# Fitting a nanobody to a helix-and-loop site on YgiN

This site on the quinol monooxygenase YgiN, from Negativicutes, asks a binder to handle two kinds of surface at once. Its helices mix greasy side chains with glutamines and charged residues, while the neighbouring loop offers methionines alongside exposed backbone groups. A binder has to cover the nonpolar parts without leaving the polar ones unpaired.

Target sequence: MNGIALEQKDKGVGKVVYMHRYEVIPEKLAKYQKLATQEARRAVNEDDGVLGMFVTAEHDAPNVIHTMEIYRDREAFEKYQASEACQTYMMEVMPMFSMTHMVENMPGNIVLSDKGIHKRLVTKD

Starting nanobody: DVQLVESGGGVVQPGGSLRLSCVASGYTFGDDDVGWYRQAPGKEREKVAHILGKWFTYYADSAKGRFTISRDESKNTVYLQMNSLRPEDTAAYYCRAADSRRRVDYWGQGTLVTVSS

Numbering is sequential along each chain and follows no antibody scheme. All structures and outcomes here are computational predictions, with no experiment behind them.

At the start, the binder's CDR2 lies against the helices through Trp55 and Phe56. Its CDR1 and CDR3 follow the loop from target Thr100 to Met106, and binder Asp31 also reaches target Arg74. Each step changes two binder residues together, so neither edit can take sole credit or blame.

## Step 1: Leu52Thr and Phe56Gly

With threonine in place of Leu52 and glycine in place of Phe56, the binder is predicted to bind far worse than the starting design. Leu52 rests on target Met94 and Val103, and Phe56 covers target Gln81, Cys86, Gln87, Met90 and Met94. The variant has no reliable pose, plausibly because both edits strip nonpolar surface from the same patch.

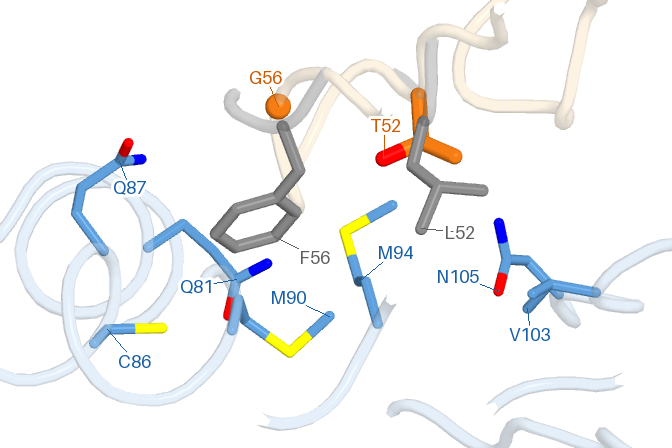
Phe56Gly and Leu52Thr laid onto the earlier design's pose near target Met90, Met94 and Val103, with old side chains gray, new ones orange and target residues blue. Throughout, dashed lines are the polar contacts of just the one model drawn; the text goes by what most predictions agree on, which may be fewer bonds.

## Step 2: Asp31Glu and Gly35Glu

Glutamate in place of both Asp31 and Gly35 makes the modelled binding much weaker. Glu31 keeps the salt bridge to target Arg74, but loses the backbone hydrogen bond with target Asn105 and brings its charge near target Glu78. Glu35 only grazes target Met102 and Val103, while binder Asp33 loses its hold on both. Charge repulsion and a disturbed fit along the loop may each contribute.

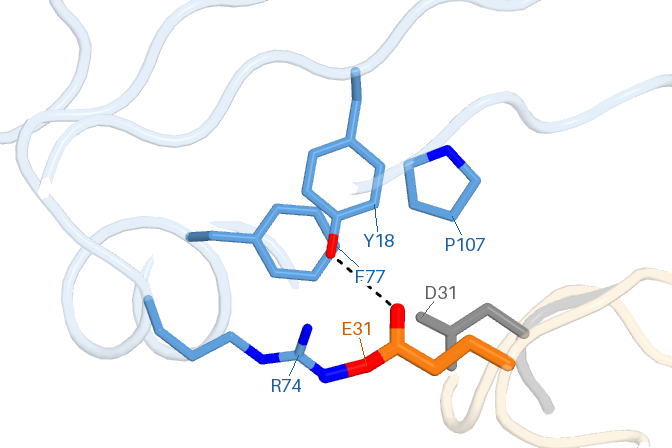
Asp31Glu with target Tyr18, Arg74, Phe77 and Pro107.

## Step 3: Phe56Leu and Ser100Thr

Leucine in place of Phe56 and threonine in place of Ser100 give what is expected to be a far poorer binder, with no dependable placement on the target. Both edits look conservative. However, leucine lacks the flat ring that spans the helical patch, and threonine adds a methyl group where serine hydrogen-bonds to the backbone of target Asn105. Either could spoil the fit.

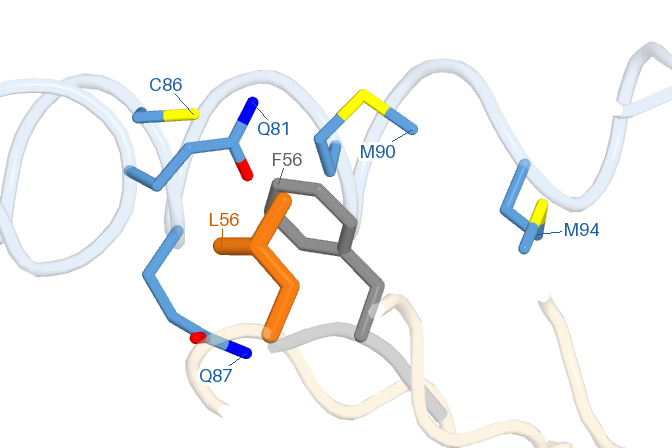
Phe56Leu with target Gln81, Cys86, Gln87, Met90 and Met94.

## Step 4: Asp33Glu and Phe56His

With glutamate in place of Asp33 and histidine in place of Phe56, the binder is predicted to bind better. His56 still lies against target Gln81, Met90 and Met94, and now hydrogen-bonds to target Gln81 and Gln87. A polar ring appears to suit a patch where amides border methionines.

Glu33 retains the contact with target Met102 and the hydrogen bond to the backbone of target Val103, though it no longer packs against that valine. Binder Lys47, Tyr58 and Arg103 lose contact with target Met99, Met94 and Met106, respectively. Both edits carry forward into the best design so far.

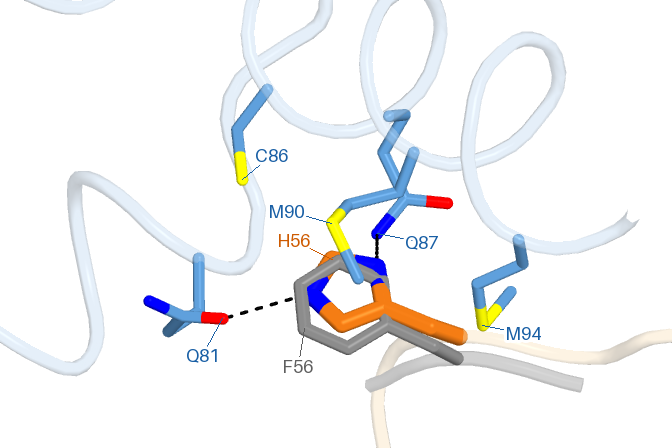
Phe56His with target Gln81, Cys86, Gln87, Met90 and Met94.

## Step 5: Asp31Glu and Trp55Ile

Glutamate in place of Asp31 and isoleucine in place of Trp55 sharply weaken predicted binding, leaving no credible pose. Trp55 spreads across target Phe77, Glu78, Gln81 and Ala82, with a backbone hydrogen bond to target Gln87. Isoleucine is hydrophobic too, but probably too compact to cover that face. Glu31 may add the repulsion suggested by step 2.

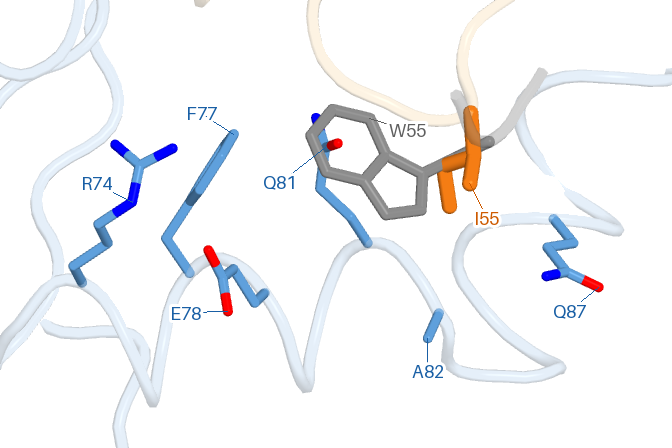
Trp55Ile with target Phe77, Glu78, Gln81, Ala82 and Gln87.

## Step 6: Glu33Asp and Trp55Gly

Aspartate in place of Glu33 and glycine in place of Trp55 yield a design computed to bind far less well than the best so far. It cannot be placed with confidence. Asp33 already bonds to the backbone of target Val103 in the starting design, so removing the tryptophan's broad helix contact is the likelier cause.

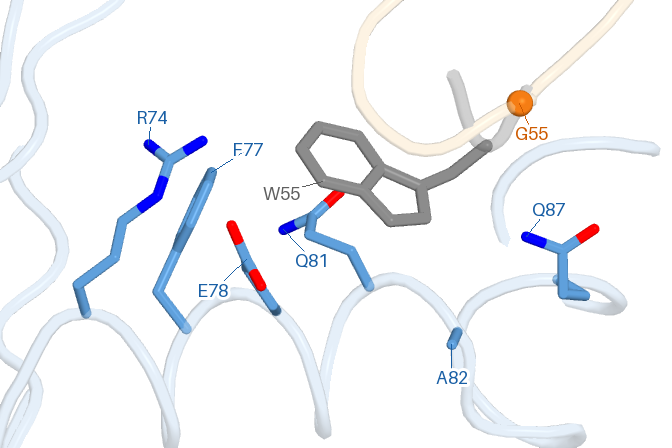
Trp55Gly laid onto the earlier design's pose, beside target Phe77, Glu78, Gln81 and Ala82.

## Step 7: His56Ile and Arg96Val

With isoleucine in place of His56 and valine in place of Arg96, the binder is expected to bind much more weakly. Isoleucine cannot reproduce the hydrogen bonds to target Gln81 and Gln87. Valine has neither the reach nor the donor groups with which Arg96 lies along target Met102 and bonds to the backbone of target Thr100. Losing polar anchors on both helix and loop may explain why no convincing pose emerges.

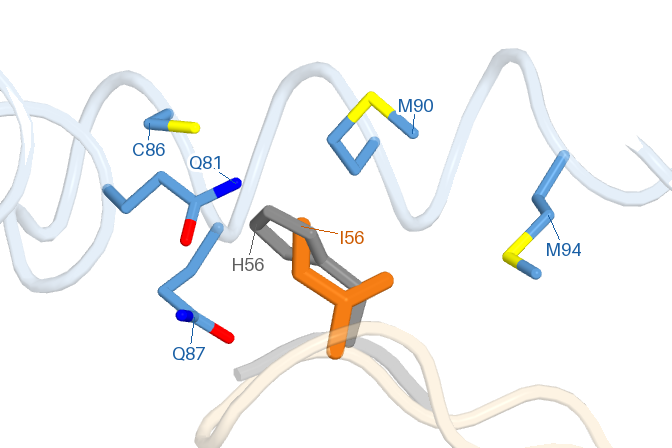
His56Ile with target Gln81, Gln87, Met90 and Met94.

## Step 8: Gly35Tyr and Ala98Tyr

Tyrosine in place of both Gly35 and Ala98 makes predicted binding far worse. Tyr98 extends alanine's contact with target Met102 to Val103, which Tyr35 merely brushes. Meanwhile, binder Asp31 loses its hydrogen bond with target Asn105, and binder Glu33 and Leu52 both let go of target Val103. Two added rings seem to crowd the loop away from its existing partners.

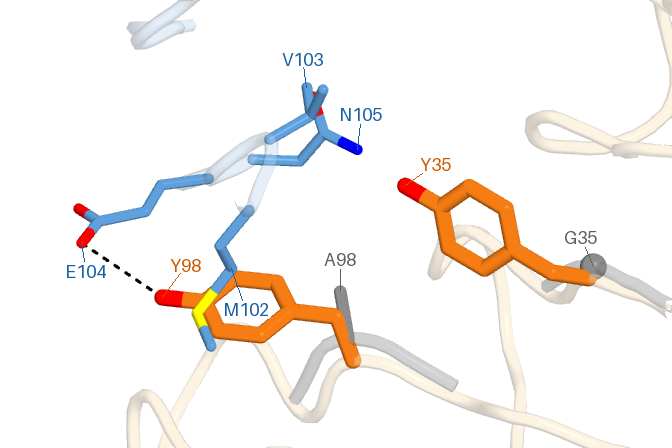
Ala98Tyr and Gly35Tyr with target Met102, Val103, Glu104 and Asn105.

## Step 9: Leu52Tyr and Arg96Phe

Tyrosine in place of Leu52 and phenylalanine in place of Arg96 produce a much poorer binder in the model. Tyr52 trades target Val103 for packing and a hydrogen bond with target His20. Phe96 only skims target His101, giving up arginine's contacts with target Thr100 and Met102.

Binder Tyr58 regains target Met94, but binder His50 loses it and Glu33 detaches from the loop. The new contacts apparently cannot make up for the lost backbone bonds.

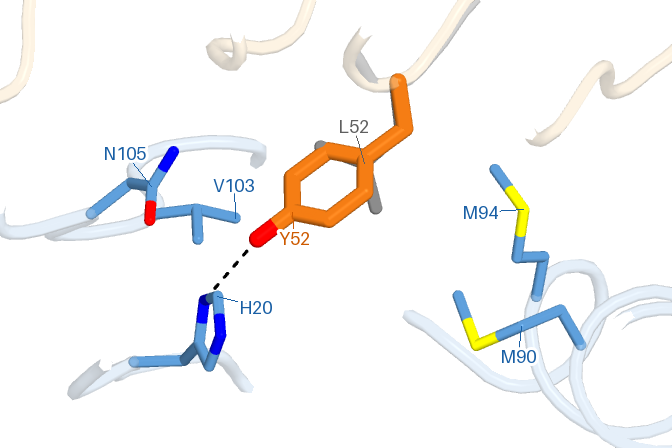
Leu52Tyr with target His20, Met90, Met94 and Val103.

## Step 10: Gly35Ser and Asp105Ala

With serine in place of Gly35 and alanine in place of the binder's Asp105, predicted binding falls steeply and the pose becomes uncertain. Both original residues make only glancing contact with target Met102, so the contacts do not explain the result. An effect on the nanobody's own shape is possible.

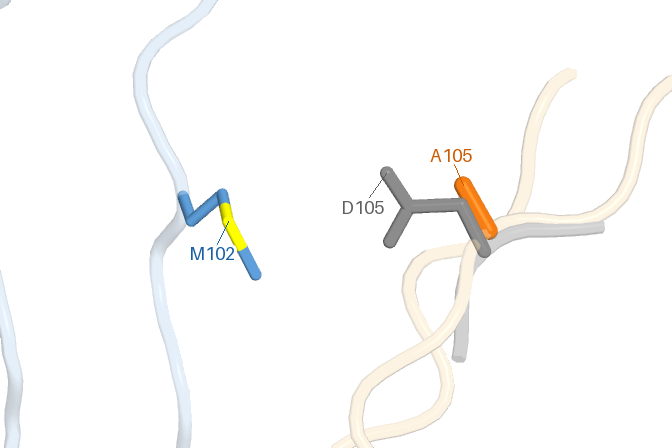
Asp105Ala with target Met102.

## Step 11: Leu52Lys and Ala98Ser

Lysine in place of Leu52 and serine in place of Ala98 make the binder far weaker by prediction, with no trustworthy pose. The original side chains rest on target Val103 and Met102, respectively. Putting a charge and a hydroxyl against these nonpolar residues probably costs hydration without supplying partners in return.

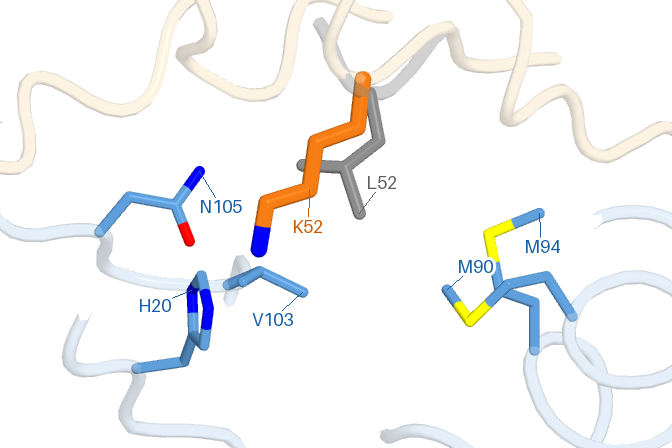
Leu52Lys laid onto the earlier design's pose, near target His20, Met94 and Val103.

## Step 12: Leu52Gly and Ser100Gly

Glycine in place of both Leu52 and Ser100 gives a design expected to bind far worse, and it finds no well-defined position. Leucine's contact with target Val103 is removed, along with the serine side chain that sits by target Glu104 and bonds to the backbone of target Asn105. The glycines may also loosen CDR2 and CDR3.

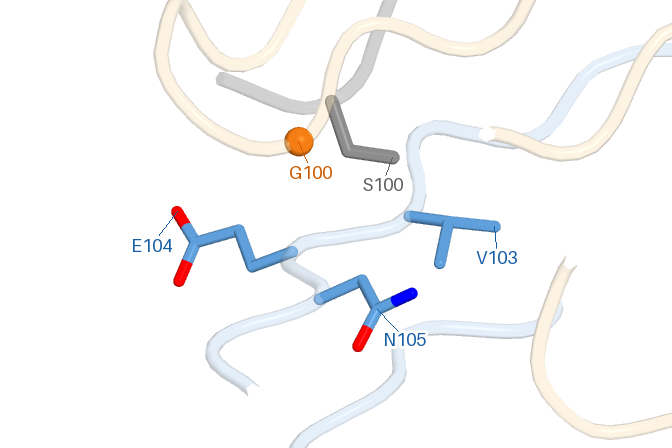
Ser100Gly with target Val103, Glu104 and Asn105.

## Step 13: Ala98Phe and Asp105Glu

With phenylalanine in place of Ala98 and glutamate in place of the binder's Asp105, the binder is predicted to bind better than the best design so far. Phe98 keeps the contact with target Met102 and extends it to target Glu104, while binder Glu105 still only grazes the methionine. The ring's wider coverage is a plausible source of the gain.

Position 98 evidently has room for a ring, so the setback in step 8 may stem from Tyr35 or from Tyr98's hydroxyl. Both edits carry forward.

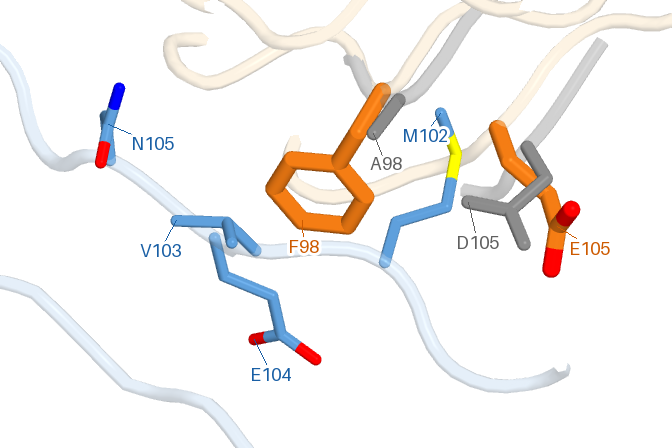
Ala98Phe and Asp105Glu with target Met102, Val103, Glu104 and Asn105.

## Step 14: Tyr58Phe and Ser100Met

Phenylalanine in place of Tyr58 and methionine in place of Ser100 greatly reduce modelled binding. Phe58 stays on target Pro95 but exchanges target Met99 for Met94. Met100 moves from target Asn105 and Met106 to Met102 and Glu104, forfeiting serine's hydrogen bond.

Binder His56 and Arg96 also lose their bonds to target Gln87 and Thr100, and binder Glu33 leaves target Met102. The interface seems to shift as a whole, at the expense of its polar contacts.

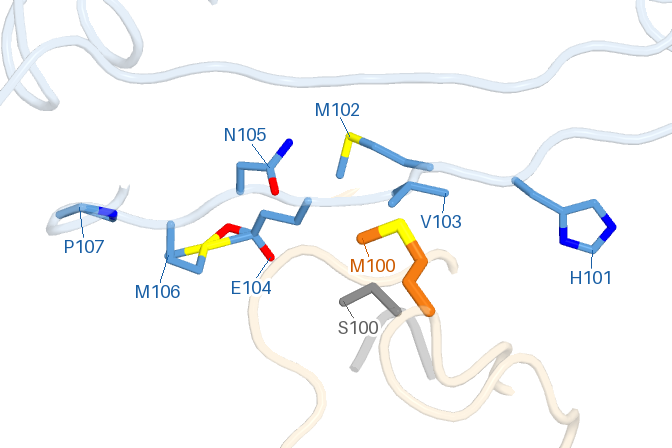
Ser100Met with the target loop from His101 to Pro107.

## Step 15: Asp31Arg and Gly35Asn

Arginine in place of Asp31 and asparagine in place of Gly35 give a far poorer predicted binder, without a confident pose. The charge reversal replaces the salt-bridge partner of target Arg74 with a residue likely to repel it. Asn35 may also crowd the space beside target Met102.

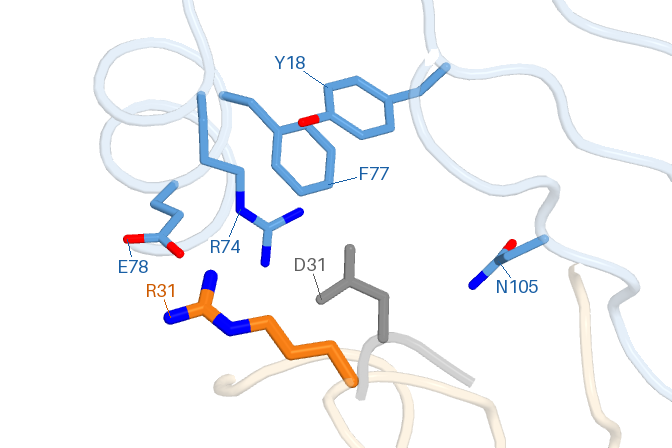
Asp31Arg laid onto the earlier design's pose, near target Arg74, Glu78 and Asn105.

## The resulting design

The best design overall comes from step 13 and carries Glu33, His56, Phe98 and Glu105. It is predicted to bind far better than the start, with a confidently modelled interface in which binder Arg103 also forms a salt bridge with target Glu104.

Final nanobody: DVQLVESGGGVVQPGGSLRLSCVASGYTFGDDEVGWYRQAPGKEREKVAHILGKWHTYYADSAKGRFTISRDESKNTVYLQMNSLRPEDTAAYYCRAFDSRRRVEYWGQGTLVTVSS

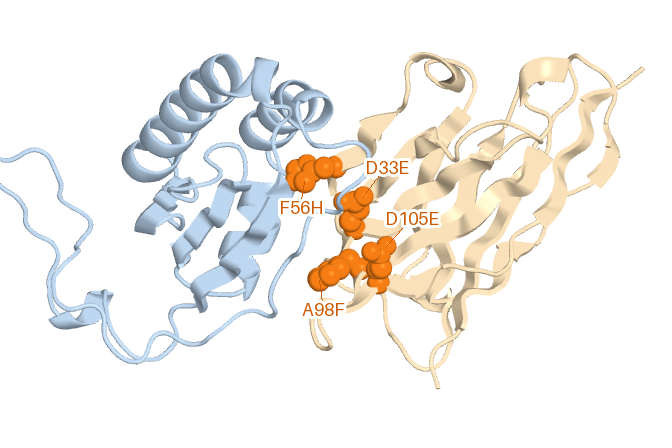
The whole final complex, with the target pale blue, the binder pale orange and side chains that differ from the start as orange spheres.

## What this target wants

On the helices, the predictions favor flat rings: tryptophan at binder position 55 across target Phe77 to Ala82, and histidine at 56, which covers target Met90 and Met94 while bonding to Gln81 and Gln87. Binder His50 and Tyr58 extend the coverage over target Met94, Pro95 and Met99.

Along the loop, they favor nonpolar packing combined with hydrogen bonds to the target's backbone. Binder Leu52 and Phe98 cover target Val103 and Met102. Binder Glu33, Arg96 and Ser100 bond to target Val103, Thr100 and Asn105, respectively, and a short acid at binder position 31 pairs with target Arg74.

The predictions argue against a longer or positive side chain at 31, glycine or aliphatic residues at 55 and 56, any of the tested replacements for Leu52, Arg96 or Ser100, and adding a side chain at Gly35. These cautions all rest on paired edits. In the weaker variants that keep a pose, the recurring loss is hydrogen bonding to the target loop, so new packing looks most useful when it leaves those bonds intact.